Engineer: The target is a peptidase from an Actinomycetes bacterium: MTLKISAEHVEAIFAQSVAEYPDECCGVILGPEGSDFAQVLKPMVNSAHSPTFYEFDSKDLLSLYRELDDNSQEIVVVYHSHTETEAYPSRTDIAYASEPNAHYVLVSTRKEIAPEREFRSYRIIDGAVTEEPVEIIAAIGE

The starting minibinder is: EEDEAFELLFEKLEELVKKFKDRGFPPSGVNFFRRKLFRFFAKAAKKHGGFDEDSLAKFLEEAKEEFREMAEEDDIDFPALFEALT

Modelled complex:
Amino acid sequence: MTLKISAEHVEAIFAQSVAEYPDECCGVILGPEGSDFAQVLKPMVNSAHSPTFYEFDSKDLLSLYRELDDNSQEIVVVYHSHTETEAYPSRTDIAYASEPNAHYVLVSTRKEIAPEREFRSYRIIDGAVTEEPVEIIAAIGE
Amino acid sequence: EEDEAFELLFEKLEELVKKFKDRGFPPSGVNFFRRKLFRFFAKAAKKHGGFDEDSLAKFLEEAKEEFREMAEEDDIDFPALFEALT
Repeated sequence: MTLKISAEHVEAIFAQSVAEYPDECCGVILGPEGSDFAQVLKPMVNSAHSPTFYEFDSKDLLSLYRELDDNSQEIVVVYHSHTETEAYPSRTDIAYASEPNAHYVLVSTRKEIAPEREFRSYRIIDGAVTEEPVEIIAAIGE
Repeated sequence: EEDEAFELLFEKLEELVKKFKDRGFPPSGVNFFRRKLFRFFAKAAKKHGGFDEDSLAKFLEEAKEEFREMAEEDDIDFPALFEALT
């Protein structure tokens, strides 16, 4: 399925990745259950504080789950950045993947200048990686 | 203070995750358990109106029941695991 994401959110994810370099950045984007529309960007602290691994901060996880329940939302996108490698899930990323219904989005700071910037979307199901197209929309909820 | 109690609770929850990980589950299983545990914690916090000592004890009892199926399937004494952290 094609991920639908605003240009504003794409730029925000790249900005986060640059700001948190040399550490990987991470976060999620929320939307209605069963949706491919990424609507609410939730940057999260990478508690690993690592250039090669990410883990969602515990306080941010709690806040995230409160928001999901309060607003009848689900995780549509799980995203993180790579710092020196391509925007493709590493063996570790695949091994840790636990959201089969989410779009796994990767960016990489190795090529910061558009148009060569890497923004890729994948499904990770039972260790299998499938790249999917991304549709960039002008605005959320319009 | 509430902030200090909250930090102690996060330490206990991460300790549970570590003990689960030490049972040799694959990383995706550990990550799934961590997220499920924190989601259950968030629901319990909302249900109980926050966390104090009494509601923490109720949370741990409810979590034992919620995760009982995992304990039986993987030969984990989940009640004992939770008890060791309280």

Analyst: All structures and binding outcomes here are predictions, with no affinity measurements behind them.

Engineer: What do Phe32Leu and Arg34Ile do in the binder's second helix?

Analyst: They are predicted to diminish binding. Arg34 forms a salt bridge with target Glu55 and hydrogen-bonds to target Ser58 and the Phe56 backbone, while Phe32 only grazes the target. Isoleucine cannot make those bonds, which may explain why the mutant has no reliable placement.

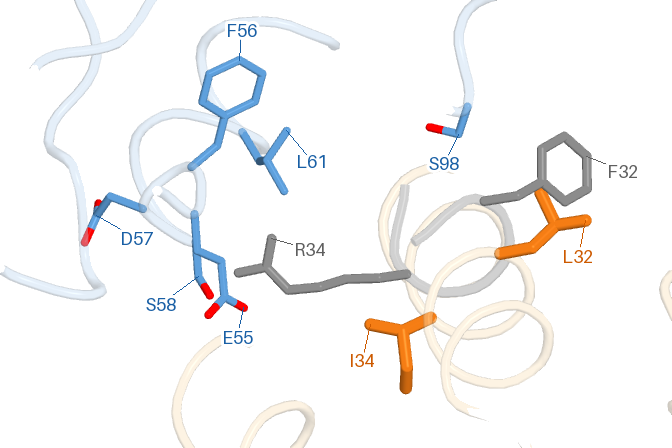
Arg34Ile and Phe32Leu are overlaid near target Glu55, Ser58 and Ser98, with old side chains gray, new ones orange and target residues blue. Dashes in these pictures mark polar contacts in a single prediction; the text follows the consensus of the predictions, so the two can differ.

Engineer: And Arg34Gln with Lys43Gln, on the same helix?

Analyst: This mutant is predicted to bind worse, and its position is uncertain. Lys43 only brushes target Asp69, so I suspect position 34: glutamine can hydrogen-bond but has no charge to pair with target Glu55.

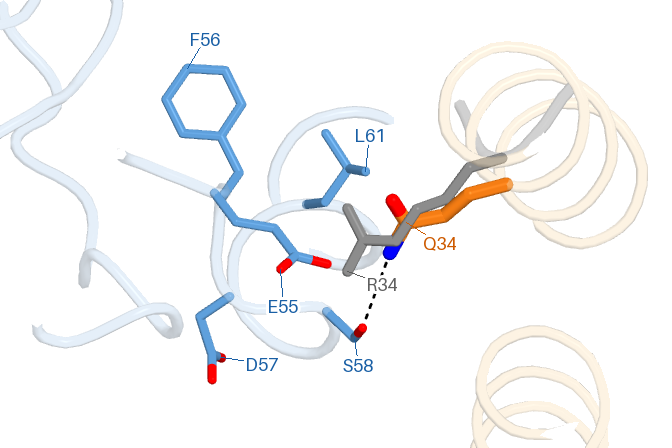
Arg34Gln is shown with target Glu55, Phe56 and Ser58.

Engineer: What about Glu14Ser in the first helix, with Arg39Leu and Lys43Arg?

Analyst: Together they are expected to hurt. Leucine gives up Arg39's salt bridge to target Asp69, and serine may not reach target Ser58 as Glu14 does. No dependable complex emerges to separate these effects.

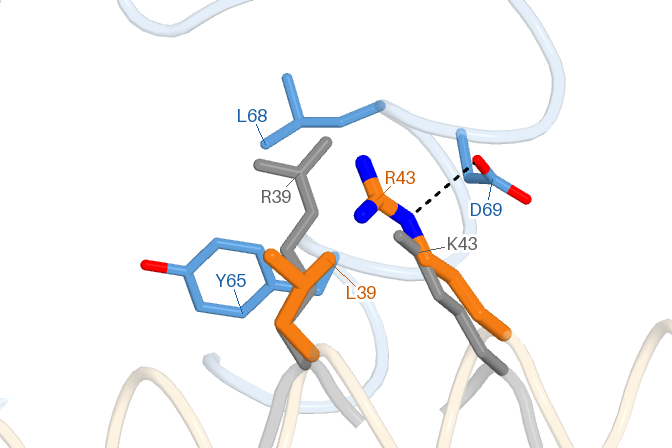
Arg39Leu and Lys43Arg appear beside target Tyr65 and Asp69.

Engineer: How does Glu14Tyr fare alone?

Analyst: It is a poorer predicted binder, with no settled placement. Tyrosine removes a negative charge near target Glu55, but Glu14's hydrogen bond to target Ser58 may be worth more than that relief.

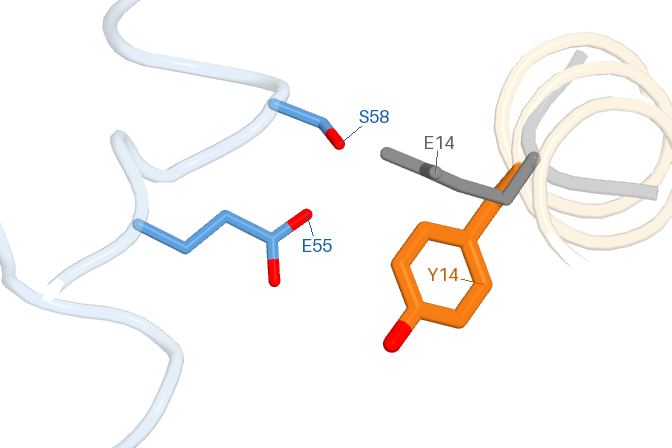
Glu14Tyr is overlaid near target Glu55 and Ser58.

Engineer: What comes of Glu7Met, Lys43Gln and Lys46Arg?

Analyst: The mutant is expected to be a weaker binder. Glu7 in the first helix pairs with target Lys59, and Lys46 in the second with target Asp70. Arginine keeps its position's charge while methionine does not, a plausible cost, though the new contacts are unresolved.

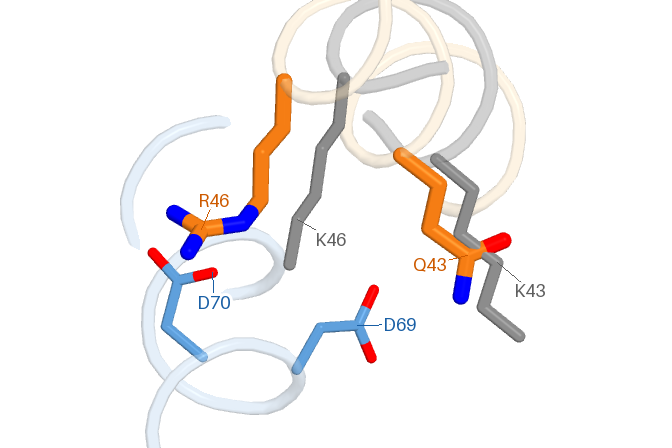
Lys46Arg and Lys43Gln are overlaid near target Asp69 and Asp70.

Engineer: And Glu7Ile, Lys21Ala and Phe41Leu?

Analyst: These are predicted to diminish binding, leaving no clear bound arrangement. Again position 7 cannot pair with target Lys59, and the Phe41 ring that rests on target Leu62 is gone. Lys21 has little contact to lose.

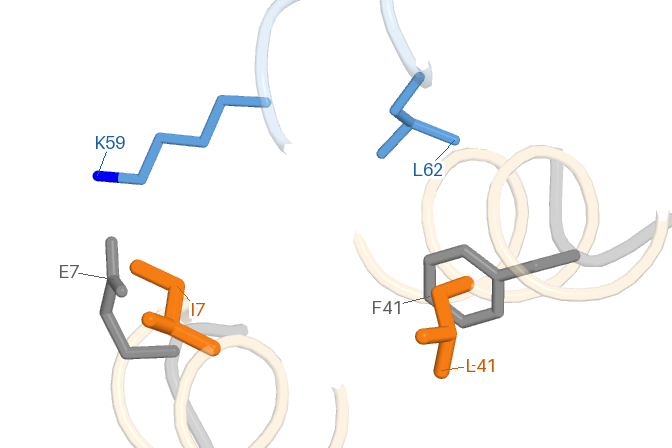
Glu7Ile and Phe41Leu are overlaid near target Lys59 and Leu62.

Engineer: What about larger side chains, Arg34Trp and Ala42Leu?

Analyst: They are expected to hurt. Tryptophan forfeits the salt bridge to target Glu55, and leucine might crowd the spot where Ala42 skims target Leu62, Tyr65 and Arg66. Without a trustworthy placement, that remains inference.

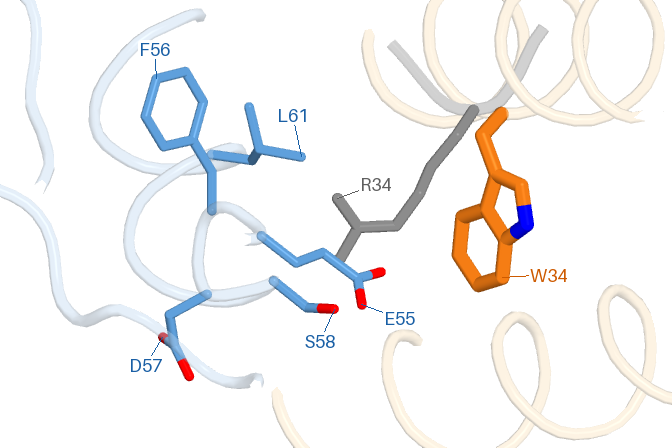
Arg34Trp is overlaid near target Glu55, Ser58 and Leu61.

Engineer: How do Arg39Gln, Lys43Gln and Lys46Thr compare?

Analyst: That mutant is predicted to bind worse and cannot be placed reliably. It loses the positive charges facing target Asp69 and Asp70, probably weakening attraction to that acidic patch. The starting design remains the running best.

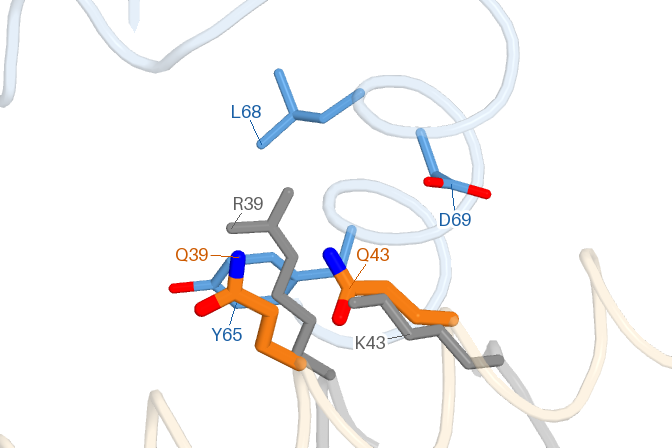
Arg39Gln and Lys43Gln appear with target Tyr65 and Asp69.

Engineer: What does Arg34Lys do?

Analyst: It is predicted to boost binding and becomes the running best. Lysine keeps arginine's salt bridge and hydrogen bonds while also lying against target Ser58 and Leu61, so a slimmer positive group seems to fit better. Elsewhere, binder Lys21 pairs with target Glu55, and binder Pro26 meets target Thr92 and Tyr96.

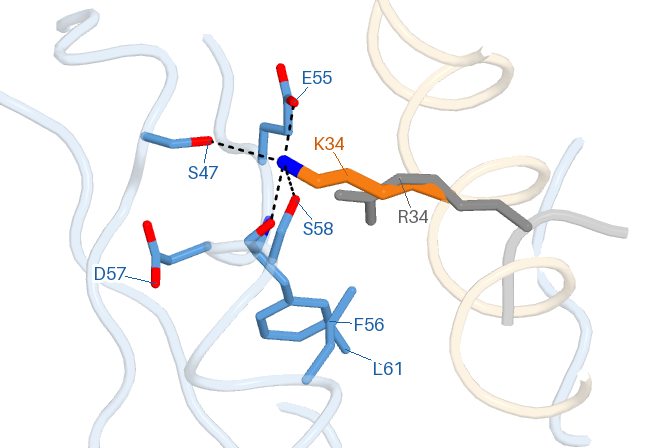
Arg34Lys is shown with target Glu55, Phe56, Ser58 and Leu61.

Engineer: And Phe10Met in the first helix, with Ala45Met in the second?

Analyst: This is a better predicted binder, so both carry forward. Phe10 presses against target Ser58, Lys59 and Leu62, which Met10 only grazes, but Met45 reaches target Leu62 where alanine has no lasting contact. That hydrophobic contact may compensate, although neither replacement is tested alone.

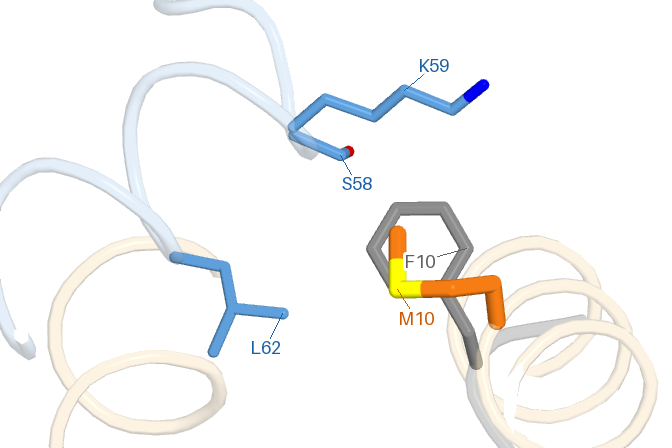
Phe10Met appears beside target Ser58, Lys59 and Leu62.

Engineer: What happens with Glu14Met?

Analyst: It is expected to hurt. The hydrogen bond to target Ser58 disappears, as do hydrogen bonds from binder Ser28 and Arg35. Alongside the serine and tyrosine mutants, this suggests position 14 benefits from glutamate's combined reach and polarity.

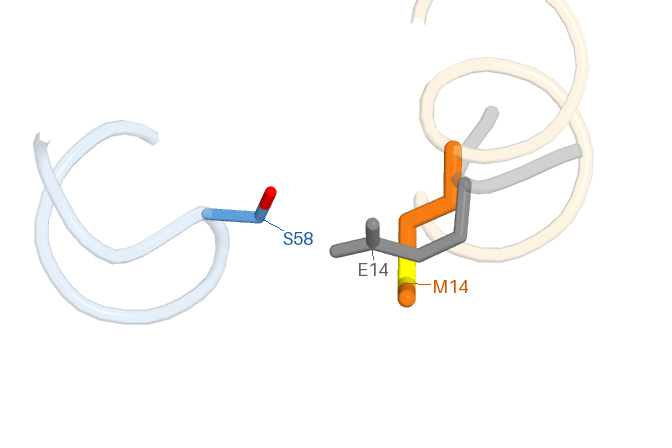
Glu14Met is shown with target Ser58.

Engineer: How about Arg35Lys and Phe38Tyr, plus Glu65Ala in the third helix?

Analyst: The mutant is expected to be a stronger binder and is the new running best. Tyr38 retains phenylalanine's packing, extends it to target Leu62 and Tyr65, and hydrogen-bonds to target Ser58. Lys35 trades contacts with target Phe56 and Ser98 for a salt bridge to target Glu99. Binder position 65 has no stable contact either way. The credit cannot be divided.

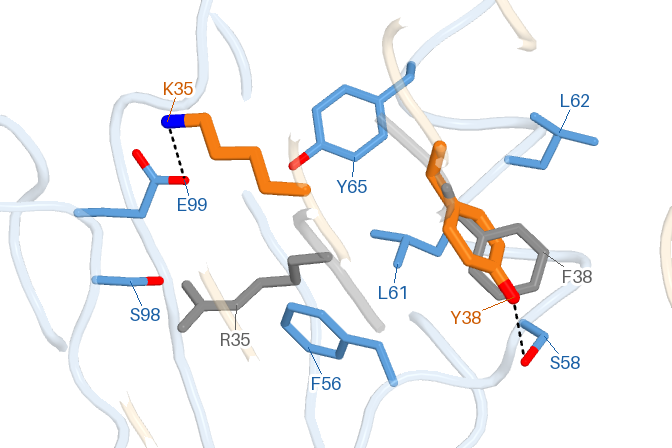
Phe38Tyr and Arg35Lys appear with target Ser58, Leu62, Tyr65 and Glu99.

Engineer: What do Lys35Trp and Arg39Tyr give?

Analyst: A poorer predicted binder. Tryptophan spreads across target Phe56, Leu61, Tyr65, Ile75 and Val78, and Tyr39 still leans on target Tyr65. However, the salt bridges from Lys35 to target Glu99 and from Arg39, now to target Glu74, vanish. The extra packing apparently does not repay them.

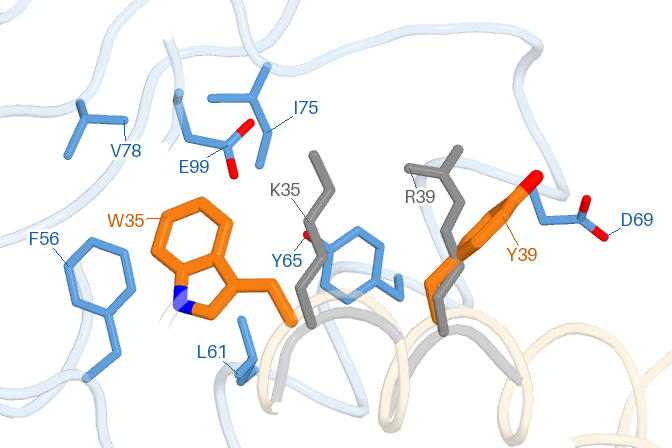
Lys35Trp and Arg39Tyr are shown with target Phe56, Tyr65, Ile75 and Glu99.

Engineer: And Lys21Arg with Arg23Glu, in the first helix?

Analyst: They are predicted to diminish binding. Position 21 keeps its salt bridge to target Glu55, and position 23 has no persistent contact before or after, so the contacts do not explain it.

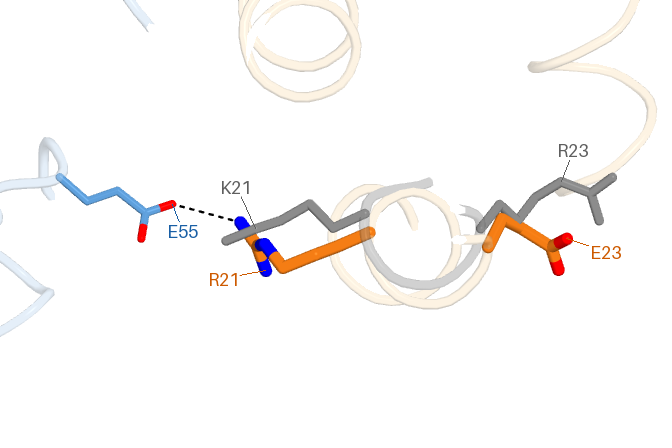
Lys21Arg and Arg23Glu appear with target Glu55.

Engineer: What about Lys35Asn and Ala42Gly?

Analyst: This mutant is predicted to bind far worse. Asparagine hydrogen-bonds to target Ser98 and Glu99 but loses the salt bridge. Glycine surrenders most of Ala42's contact with target Tyr65 and Arg66, and it tends to destabilize helices. Either could contribute.

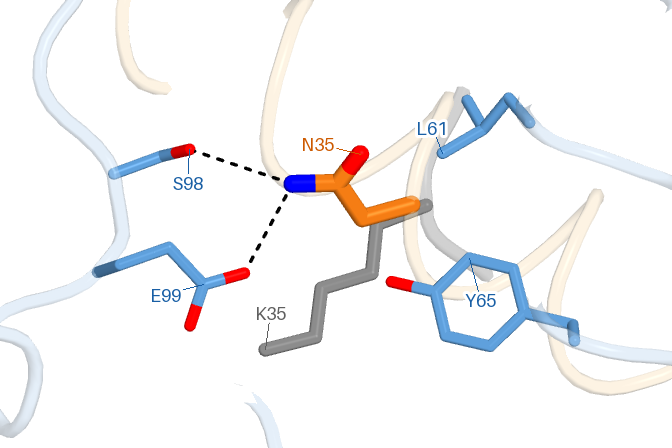
Lys35Asn is shown with target Ser98 and Glu99.

Engineer: How does Lys43Arg do by itself?

Analyst: It is predicted to bind about equally well, so the running best keeps lysine. Simple contact with target Asp69 becomes a salt bridge, without evident benefit.

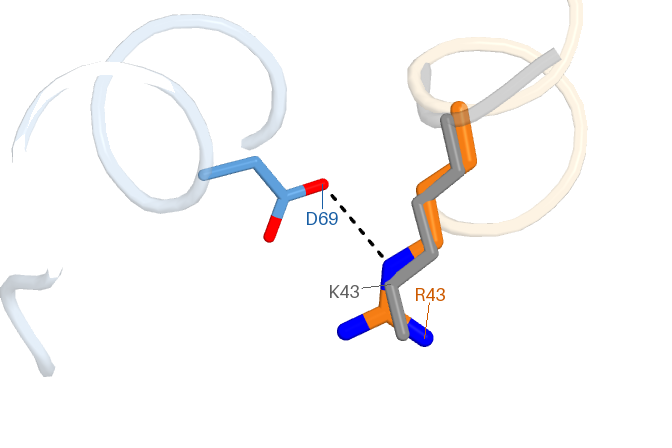
Lys43Arg appears beside target Asp69.

Engineer: And Ser28Asn in the second helix, with Pro79Gly in the fourth?

Analyst: They are expected to help, and both join the running best. The contacts offer no reason: position 28 keeps the same backbone hydrogen bond to target Ala95, and neither residue at 79 steadily touches the target.

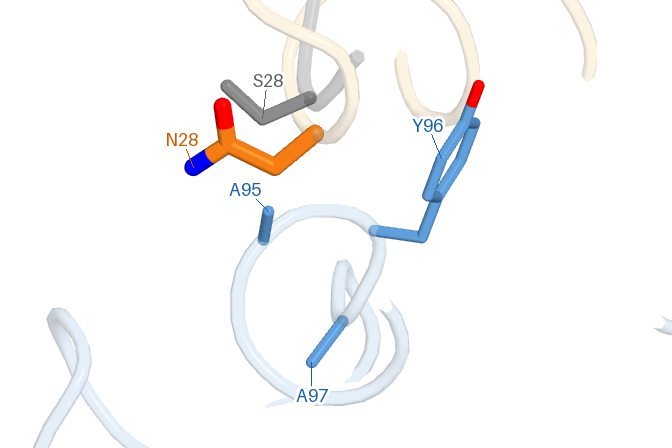
Ser28Asn is shown with target Ala95, Tyr96 and Ala97.

Engineer: What follows from Phe6Asp in the first helix and Asn28Gln?

Analyst: The mutant is expected to be a much weaker binder. Asp6 pairs with target Arg66 and Gln28 adds a hydrogen bond to the target's Ala97 backbone, but Phe6's packing against target Lys59 and Leu62 is lost. Binder Glu7 also loses its salt bridge, and Met10 its contact with target Ser58. Removing the ring may loosen that stretch of helix.

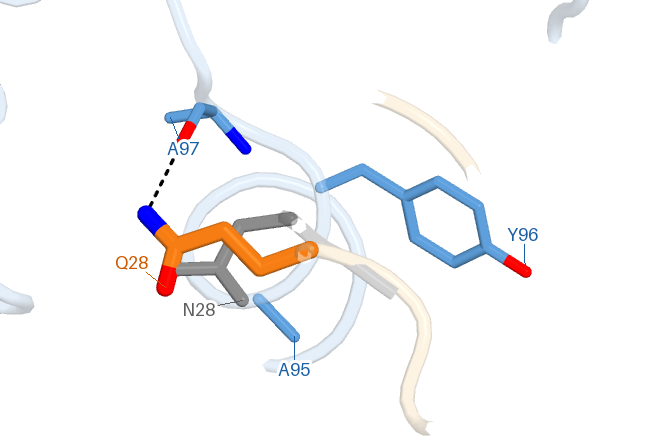
Asn28Gln appears with target Ala95, Tyr96 and Ala97.

Engineer: What does Phe41Leu do alone?

Analyst: It is predicted to diminish binding. Phe41 has no consistent target contact in the running best. In the mutant, Leu41 and Met45 meet target Leu62, while binder Tyr38 loses that contact and Phe6 leaves target Lys59. Phenylalanine may help position its neighbors.

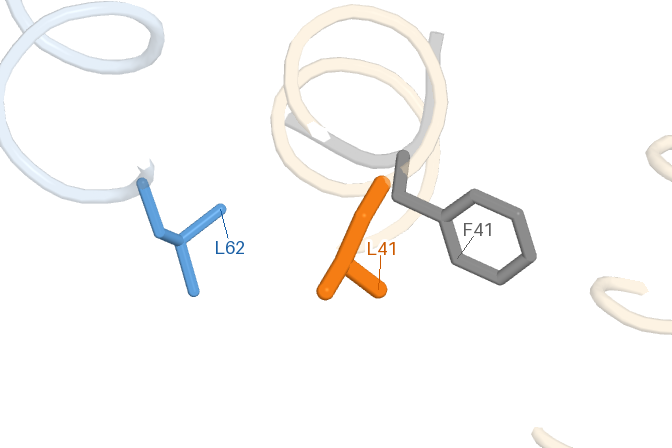
Phe41Leu is shown beside target Leu62.

Engineer: Which design is best overall?

Analyst: The one carrying Phe10Met, Ser28Asn, Arg34Lys, Arg35Lys, Phe38Tyr, Ala45Met, Glu65Ala and Pro79Gly. It is predicted to bind far better than the start, with a confidently modelled interface: EEDEAFELLMEKLEELVKKFKDRGFPPNGVNFFKKKLYRFFAKAMKKHGGFDEDSLAKFLEEAKAEFREMAEEDDIDFGALFEALT

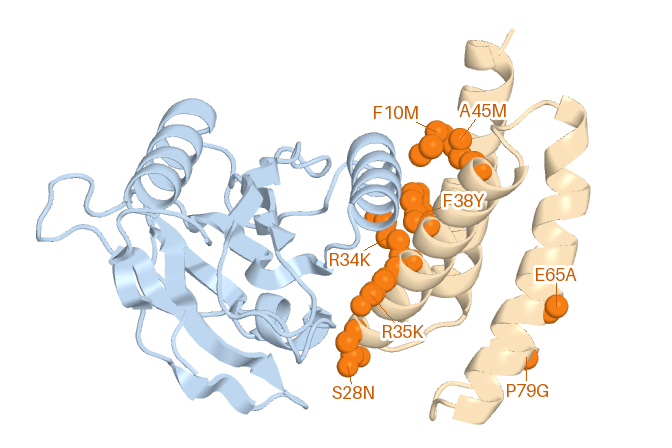
The whole complex shows the target in pale blue and the binder in pale orange, with replaced side chains as orange spheres.

Engineer: So what does this target want from a binder?

Analyst: The predictions favor a hydrophobic center flanked by complementary charges. Binder Phe6, Met10 and Tyr38 cover the target helix from Ser58 to Tyr65, with small Ala42 alongside and Phe41 perhaps in support. Binder Lys34 pairs with target Glu55, Lys35 with target Glu99, Arg39 with target Glu74, and Lys46 with target Asp69 and Asp70. Glutamate suits binder positions 7 and 14, facing target Lys59 and Ser58, while binder Pro27, Asn28 and Asn31 hold target Ala95 and Tyr96 through packing and hydrogen bonds to their backbone.

The predictions disfavor neutralizing those charges, even for more packing, as well as aspartate at 6, leucine at 41 and glycine at 42. Much of that evidence comes from combined replacements. The clearest single preferences are lysine at 34, glutamate at 14 and phenylalanine at 41.